Side-chain requirements for a nanobody against a TraR/DksA family regulator

The site on the TraR/DksA family transcriptional regulator of Rhodothalassium salexigens posed a problem of mixed chemistry. Its helices carried both acidic and basic side chains, while the adjoining loops presented cysteines, leucines and aromatic rings. A binder had to cover the nonpolar patches without stranding the nearby charges away from water. All structures and binding effects described here came from computation, not from experiment.

Target sequence: MSRKLDLARFEELLMRMKSEIEADHTASAESRETVELDQSRVGRLSRMDALAAQAMSSAVAERRRTALRRIEAALARIDEGEFGYCLHCGDPIDVRRLDLDPATPLCVTCSRDHDGSSR

Starting nanobody (VHH): QVQLQESGGGLVQAGGSLRLSCAASGNISNLNVMGWYRQAPGKEREFVAGIPNGGRTNYADSVKGRFTISRDNAKNTVYLQMNSLKPEDTAVYYCAVKILDLGGDLVETTYWGQGTQVTVSS

The two are predicted to dock like this:
């Protein structure tokens, strides 16, 4: 028998993570919508604060988009029989690592090789 | 930034064979998985076969034993040998390449070919 993972459990976990991010995105979109520059009342420093807040909100949106893409890729790997195997070296990924980050595409060894770029 | 060139589709009688190929070019130096998907009229696209850079193959149950996937890493080309074809195999077959951004957020991106028609007559 090849390696045995509880794929149904990981699929359920990934779907739950996806739903949570989508719910947060809707709430954050409403919050972002209210951020506007009021140039008639504010000075340069207040405008810089508003631009910084808008930049932070945009970065959060991009991180959410990235997380959703990772989750969708992991779900696809389940359907394709690739879930639980490192995309770089092909080795099995430790189940404890998958429990902590079910969307990870890499084993510990390969993840260390680009530590400065990993999430 | 990734181009896929598919070939090899066509019309064949049940029991026959076809060989599909797909060459990838462009920004493909990152780790990837190459594979094939198919979509029959009125159905959702489904996975057929995949082969990661390390060579371990995966197949949908419906094609195991009949289809063989392989790749030539020097040419960045993936092949699908389809034997014992059945009318149920009739579909548009799509090459797919998965690229992992090792320098960024570890996001897997899938690029799709244009599709090639495979028609299996009874």
């Amino acid at each position: 028998m090849s390696r045995k993972l509880d794929l149904a459990r990981f699929e359920e976990l990934l779907m739950r993570m996806k739903s949570e991010i989508e719910a947060d995105h809707t709430a954050s979109a409403e919050s972002r919508e209210t951020v506007e520059l009021d140039q008639s009342r504010v000075g340069r420093l207040s405008r810089m604060d508003a631009l910084a807040a808008q930049a932070m909100s945009s970065a959060v949106a991009e991180r959410r988009r990235t997380a959703l893409r990772r989750i969708e890729a992991a779900l696809a790997r389940i359907d394709e029989g690739e879930f639980g195997y490192c995309l770089h070296c092909g080795d099995p990924i430790d189940v404890r690592r998958l429990d902590l980050d079910p969307a990870t595409p890499l084993c510990v060894t390969c993840s260390r090789d680009h530590d400065g770029s990993s999430r | 930034q990734v181009q896929l060139q598919e070939s090899g589709g066509g019309l064949v009688q049940a029991g026959g064979s076809l060989r599909l190929s797909c060459a990838a070019s462009g920004n493909i130096s990152n780790l990837n998985v190459m594979g094939w998907y198919r979509q029959a009229p009125g159905k959702e696209r489904e996975f057929v076969a995949g082969i990661p850079n390390g060579g371990r193959t995966n197949y949908a149950d419906s094609v195991k034993g009949r289809f063989t996937i392989s790749r030539d890493n020097a040419k960045n080309t993936v092949y699908l040998q389809m034997n014992s074809l059945k009318p149920e195999d009739t579909a548009v077959y799509y090459c797919a390449v998965k690229i992992l951004d090792l320098g960024g957020d570890l996001v897997e991106t899938t690029y799709w070919g244009q599709g090639t028609q495979v028609t299996v007559s009874s």

Residues were numbered sequentially along each chain, not by an antibody scheme. At each step a script edited the binder, and the variant was compared with the incumbent, the best design up to that point.

(1) The edits p.Lys98Arg and p.Gly103Glu, both in CDR3, were disfavored by the calculation. Lys98 had formed a salt bridge with target Glu80, whereas Gly103 had made no steady contact. The variant could not be placed reliably, so its contacts were unknown. Arginine kept the positive charge but may have fitted poorly, or glutamate may have restricted a loop that needed glycine's flexibility. The starting design remained the incumbent.

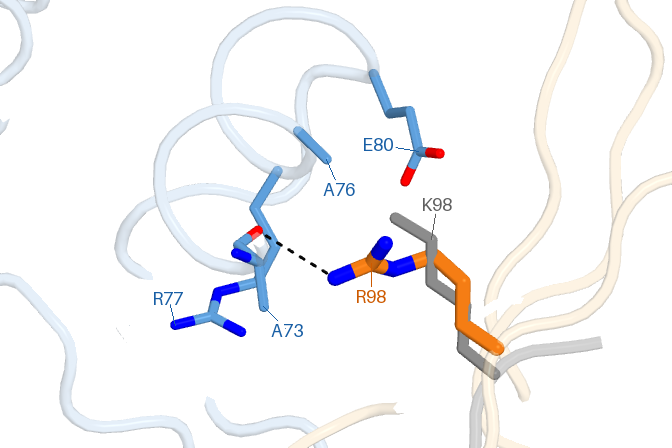
The edit p.Lys98Arg near target Ala73, Ala76, Arg77 and Glu80, with the old side chain gray, the new one orange and target residues blue. Dashes in these pictures mark polar contacts in a single prediction; the text goes by what most predictions agree on, which may be fewer bonds.

(2) With p.Lys98Ser and p.Leu100Ser in CDR3, predicted affinity fell steeply. Besides the lysine's bridge to target Glu80, the incumbent had Leu100 resting against target Pro105 and Leu106. No dependable pose emerged, but small, polar serine could presumably replace neither the charge nor the nonpolar bulk. Both edits were discarded.

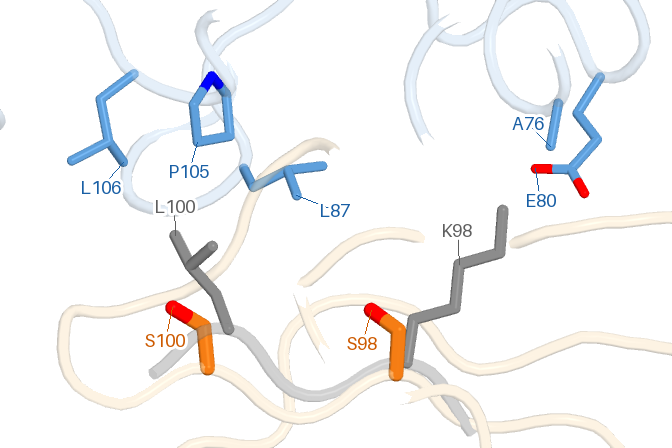
The edits p.Leu100Ser and p.Lys98Ser, overlaid on the earlier pose, with target Ala76, Glu80, Leu87, Pro105 and Leu106.

(3) The CDR3 pair p.Leu106Met and p.Glu108Gln left the modelled interaction about as strong as before. Methionine, also flexible and nonpolar, kept the leucine's contacts with target Pro105, Leu106 and His114. Glutamine still lay against target Ala73 and Leu87, and exchanged the salt bridge to target Arg77 for a hydrogen bond, suggesting that a full charge was dispensable there. The incumbent stood.

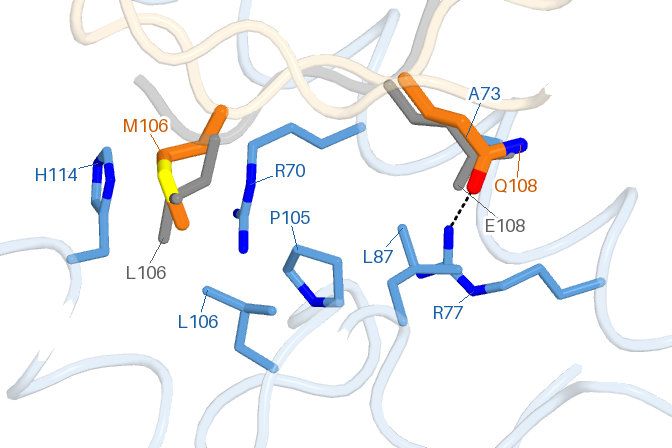
The edits p.Leu106Met and p.Glu108Gln among target Arg70, Ala73, Arg77, Leu87, Pro105, Leu106 and His114.

(4) Combining p.Asn58Gly in CDR2 with p.Leu106Tyr in CDR3 made the modelled interaction much weaker. Asn58 had only grazed target Glu80, Gly81 and Glu82, while binder Leu106 had sat against target Pro105, Leu106 and His114. The variant's placement was uncertain. A rigid ring may have been too large where leucine and methionine fitted, although glycine could also have loosened CDR2. Neither edit was kept.

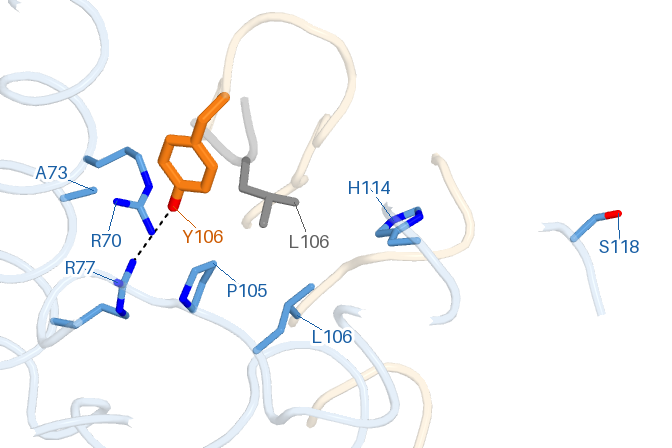
The edit p.Leu106Tyr with target Arg70, Ala73, Arg77, Pro105, Leu106, His114 and Ser118.

(5) The calculation strongly disfavored p.Leu31Phe in CDR1 together with p.Arg56Leu in CDR2. Leu31 had leaned on target His88, and Arg56 on target Tyr85. Without a trustworthy pose, crowding by phenylalanine could not be distinguished from loss of the arginine's reach and charge beside an acidic stretch of the target. The incumbent was unchanged.

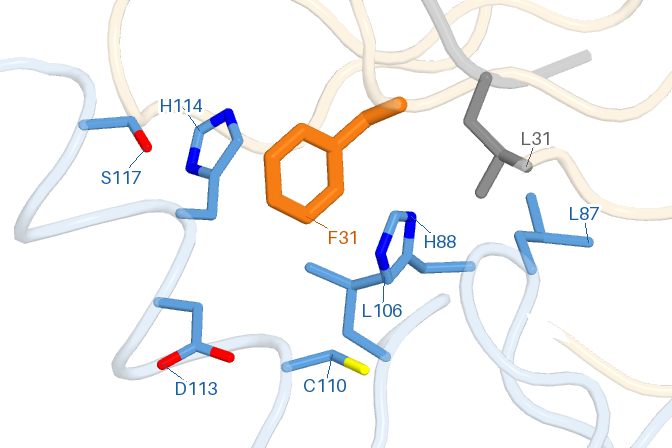
The edit p.Leu31Phe with target Leu87, His88, Leu106, Cys110, Asp113, His114 and Ser117.

(6) Introducing p.Arg56Met in CDR2 and p.Leu100Val in CDR3 lowered predicted affinity sharply. The original residues had covered target Tyr85 and the target's Pro105–Leu106 patch, respectively, and the variant found no well-defined position. Methionine, like leucine before it, lacked the arginine's charge, and valine, like serine, was shorter than Leu100. Either could have mattered, and both were dropped.

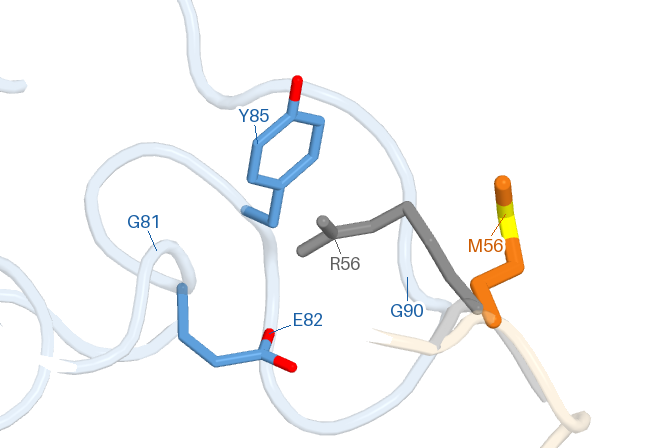
The edit p.Arg56Met, superimposed on the earlier pose, with target Gly81, Glu82, Tyr85 and Gly90.

(7) The single CDR2 edit p.Asn58Leu had little effect on predicted affinity. Leucine gave up the asparagine's faint contacts with target Glu80 to Glu82 and settled against target Tyr85. Binder Phe47 and Arg56 gained backbone hydrogen bonds to target Glu80 and Cys89, respectively, while framework Tyr37 met target Glu82 but lost its hydrogen bond to Glu80. Gains and losses apparently cancelled, and the edit was not retained.

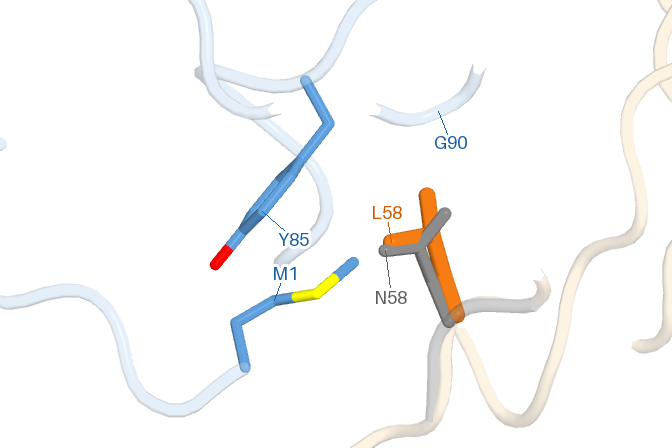
The edit p.Asn58Leu, with the old binder overlaid on the new pose, near target Met1, Tyr85 and Gly90.

(8) For p.Pro52Asn in CDR2 with p.Val107Glu in CDR3, the calculation showed no clear preference. Glutamate traded the valine's packing against target Thr66 and Arg69 for a salt bridge to Arg69. Position 52 stayed peripheral, brushing target Tyr85 and Gly90 as well as Glu82. Binder Asn32 and Asn58 gained hydrogen bonds to the backbone of target Leu87 and Gly81, respectively, but the new polar contacts may only have repaid the cost of shedding water. The starting design stayed in place.

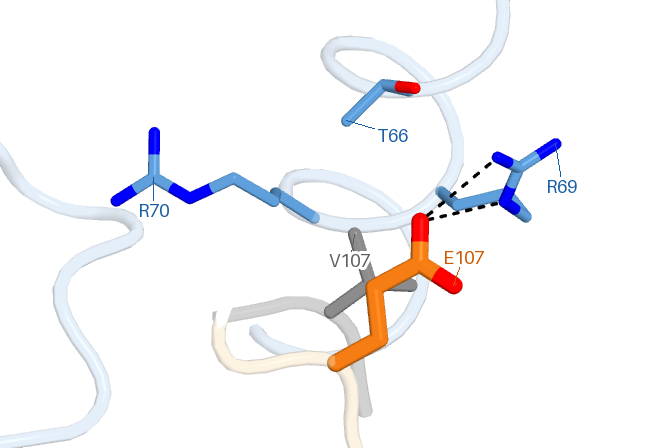
The edit p.Val107Glu beside target Thr66, Arg69 and Arg70.

(9) On its own, p.Val107Thr in CDR3 caused a large fall in predicted affinity. Threonine nearly matched valine in shape but put a hydroxyl in place of a methyl group beside target Thr66 and Arg69. No reliable pose was available to explain so large an effect. Plausibly, threonine weakened the nonpolar contact without offering the compensating salt bridge of glutamate. Valine was retained.

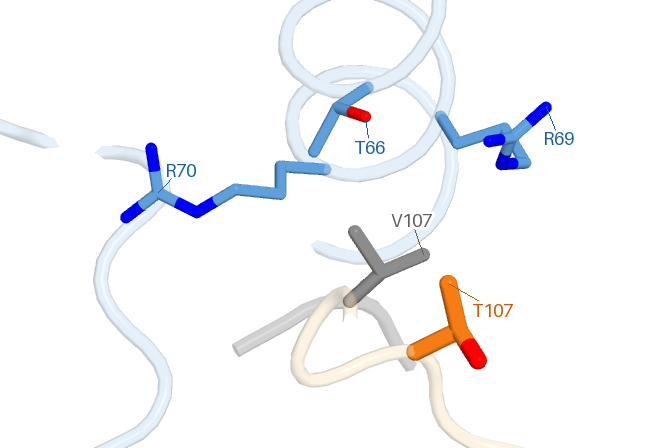
The edit p.Val107Thr beside target Thr66, Arg69 and Arg70.

(10) With p.Pro52Ile in CDR2 and p.Leu102Arg in CDR3, predicted affinity rose. Where proline had merely brushed target Glu82, isoleucine made a nonpolar contact with target Leu87. Arginine lost the leucine's packing against target Leu106 and His114 and its backbone hydrogen bond to His114, only skimming target His114, Ser117 and Ser118. Elsewhere, binder Leu31 reached target His114, and the backbone of binder Asp105 bonded to target Arg70. Isoleucine seemed the likelier contributor, but the edits were not separated, and both entered the new incumbent.

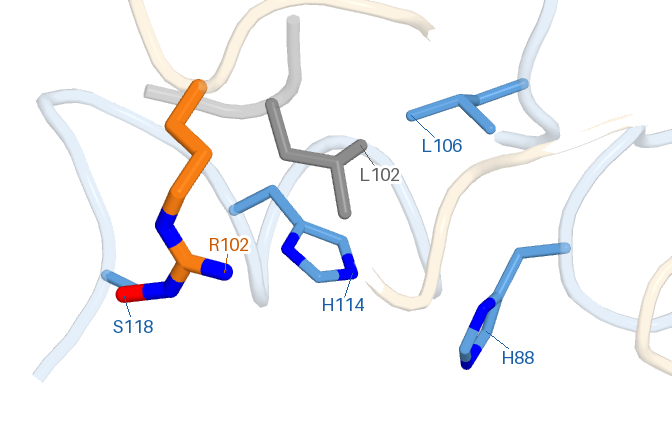
The edit p.Leu102Arg with target His88, Leu106, His114 and Ser118.

(11) The CDR3 edits p.Lys98Gly and p.Gly103Ser were heavily disfavored by the calculation. Glycine removed the side chain that had bridged to target Glu80, while serine replaced a residue with no steady contact. As with every replacement of Lys98, the pose became uncertain. This suggested a need for lysine, although a second edit had always accompanied its loss. The incumbent from step 10 was kept.

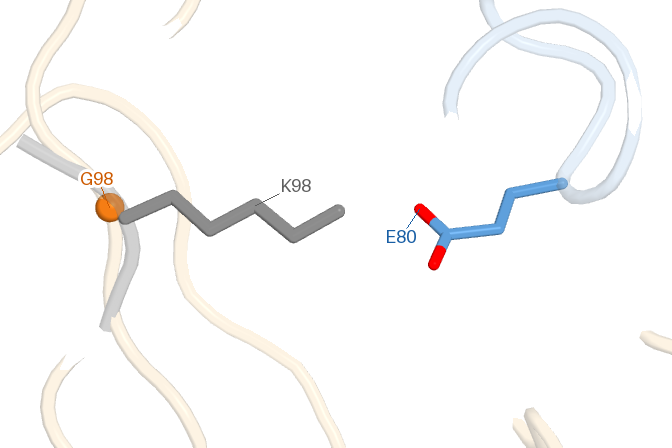
The edit p.Lys98Gly, overlaid on the earlier pose, with target Glu80.

(12) After p.Asn30Ser in CDR1 and p.Ile52Ala in CDR2, the modelled interaction became weaker. Serine grazed target His88 just as asparagine had. Alanine, however, replaced the isoleucine's packing on target Leu87 with only light contacts to target Cys86, Leu87, His88 and Gly90. Lost nonpolar bulk at position 52 was thus the more probable cause, and neither edit was adopted.

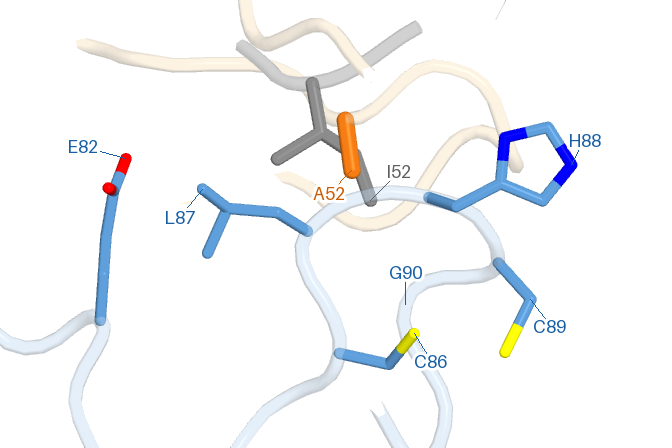
The edit p.Ile52Ala with target Glu82, Cys86, Leu87, His88, Cys89 and Gly90.

(13) The lone CDR2 edit p.Gly54Lys made the modelled interaction stronger. Glycine had scarcely reached target His88, whereas lysine lay along both His88 and Cys89. No salt bridge appeared, so the gain probably came from the long aliphatic chain covering this target loop. Lys54 was carried forward in the new incumbent.

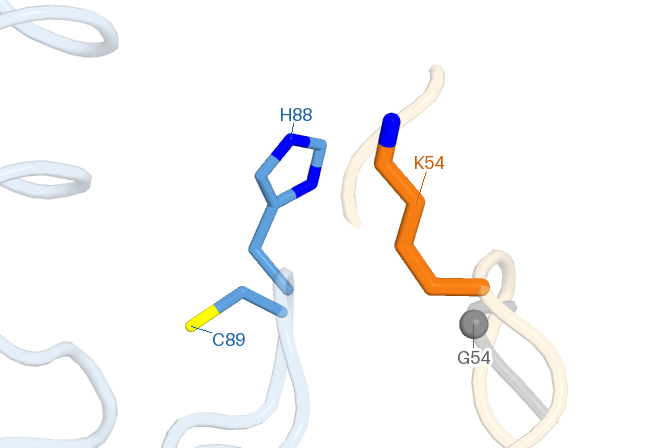
The edit p.Gly54Lys beside target His88 and Cys89.

(14) When p.Ile52Ala was paired with p.Lys54Asn in CDR2, predicted affinity dropped markedly. Alanine lost target Leu87 and only grazed Gly90. Asparagine hydrogen-bonded to the backbone of target Cys89 and lay against Cys89 and Gly90, but left His88. Binder Leu31, Asp105 and Val107 also lost contacts with target His114, Arg70 and Thr66, respectively. Shortening both side chains appeared to unsettle the wider interface, and the incumbent from step 13 stood.

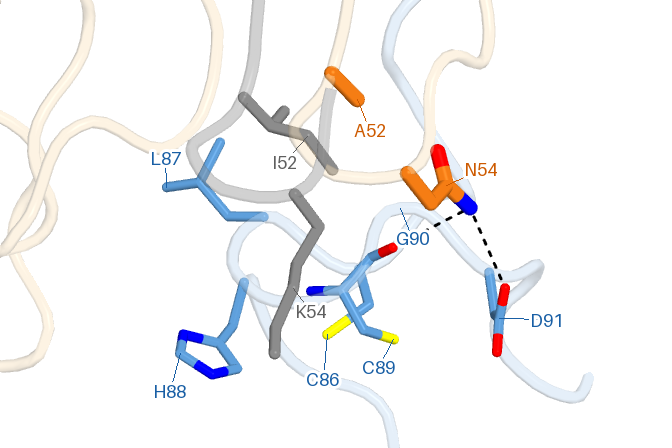
The edits p.Lys54Asn and p.Ile52Ala with target Cys86, Leu87, His88, Cys89, Gly90 and Asp91.

(15) The CDR1 edits p.Leu31Gln and p.Val33Arg were favored by the calculation. Glutamine kept the leucine's contacts with target His88 and His114, lost that with target Leu106, and added a hydrogen bond to His114. Arginine left target Leu87, where valine had rested, and formed salt bridges with target Glu80 and Glu82. Binder Leu100 and the Gly103 backbone also engaged target His114, and binder Val107 met target Arg70, although binder Leu106 parted from target Leu106. Each new side chain seemed suited to its polar partners, so neither could take sole credit, and both were kept.

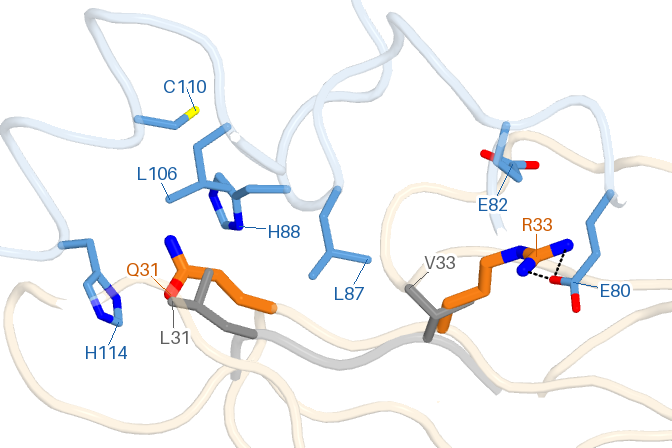
The edits p.Leu31Gln and p.Val33Arg with target Glu80, Glu82, Leu87, His88, Leu106, Cys110 and His114.

The design from step 15 was the best overall, carrying p.Leu31Gln, p.Val33Arg, p.Pro52Ile, p.Gly54Lys and p.Leu102Arg. Its predicted affinity was far above that of the starting design, and its interface was modelled with confidence.

Final nanobody: QVQLQESGGGLVQAGGSLRLSCAASGNISNQNRMGWYRQAPGKEREFVAGIINKGRTNYADSVKGRFTISRDNAKNTVYLQMNSLKPEDTAVYYCAVKILDRGGDLVETTYWGQGTQVTVSS

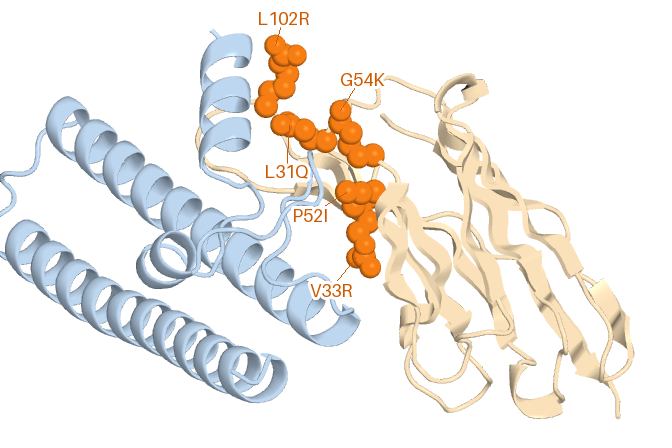
The whole final complex, with the target pale blue, the binder pale orange and side chains differing from the start as orange spheres.

Taken together, the predictions favored positive charge opposite target Glu80 and Glu82, supplied by binder Arg33, Arg56 and Lys98, with framework Tyr37 and Phe47 also against Glu80. They favored substantial aliphatic surface at binder positions 52 and 54, over target Leu87 and His88, and leucines at 100 and 106, over target Pro105 and His114. Target His114 also took hydrogen bonds from binder Gln31 and the CDR3 backbone. Along the basic helix, binder Val107 lay against target Arg69 and Arg70, while binder Asp101 and Glu108 paired with target Arg69 and Arg77. Methionine at binder position 106 with glutamine at 108 was tolerated, as was leucine at 58.

The clearest edit to avoid, by the calculation, was threonine at binder position 107. On the evidence of paired edits only, the predictions also argued against replacing binder Lys98, Arg56 or Gly103, shortening the side chains at 52, 54 or 100, and placing aromatic rings at 31 or 106.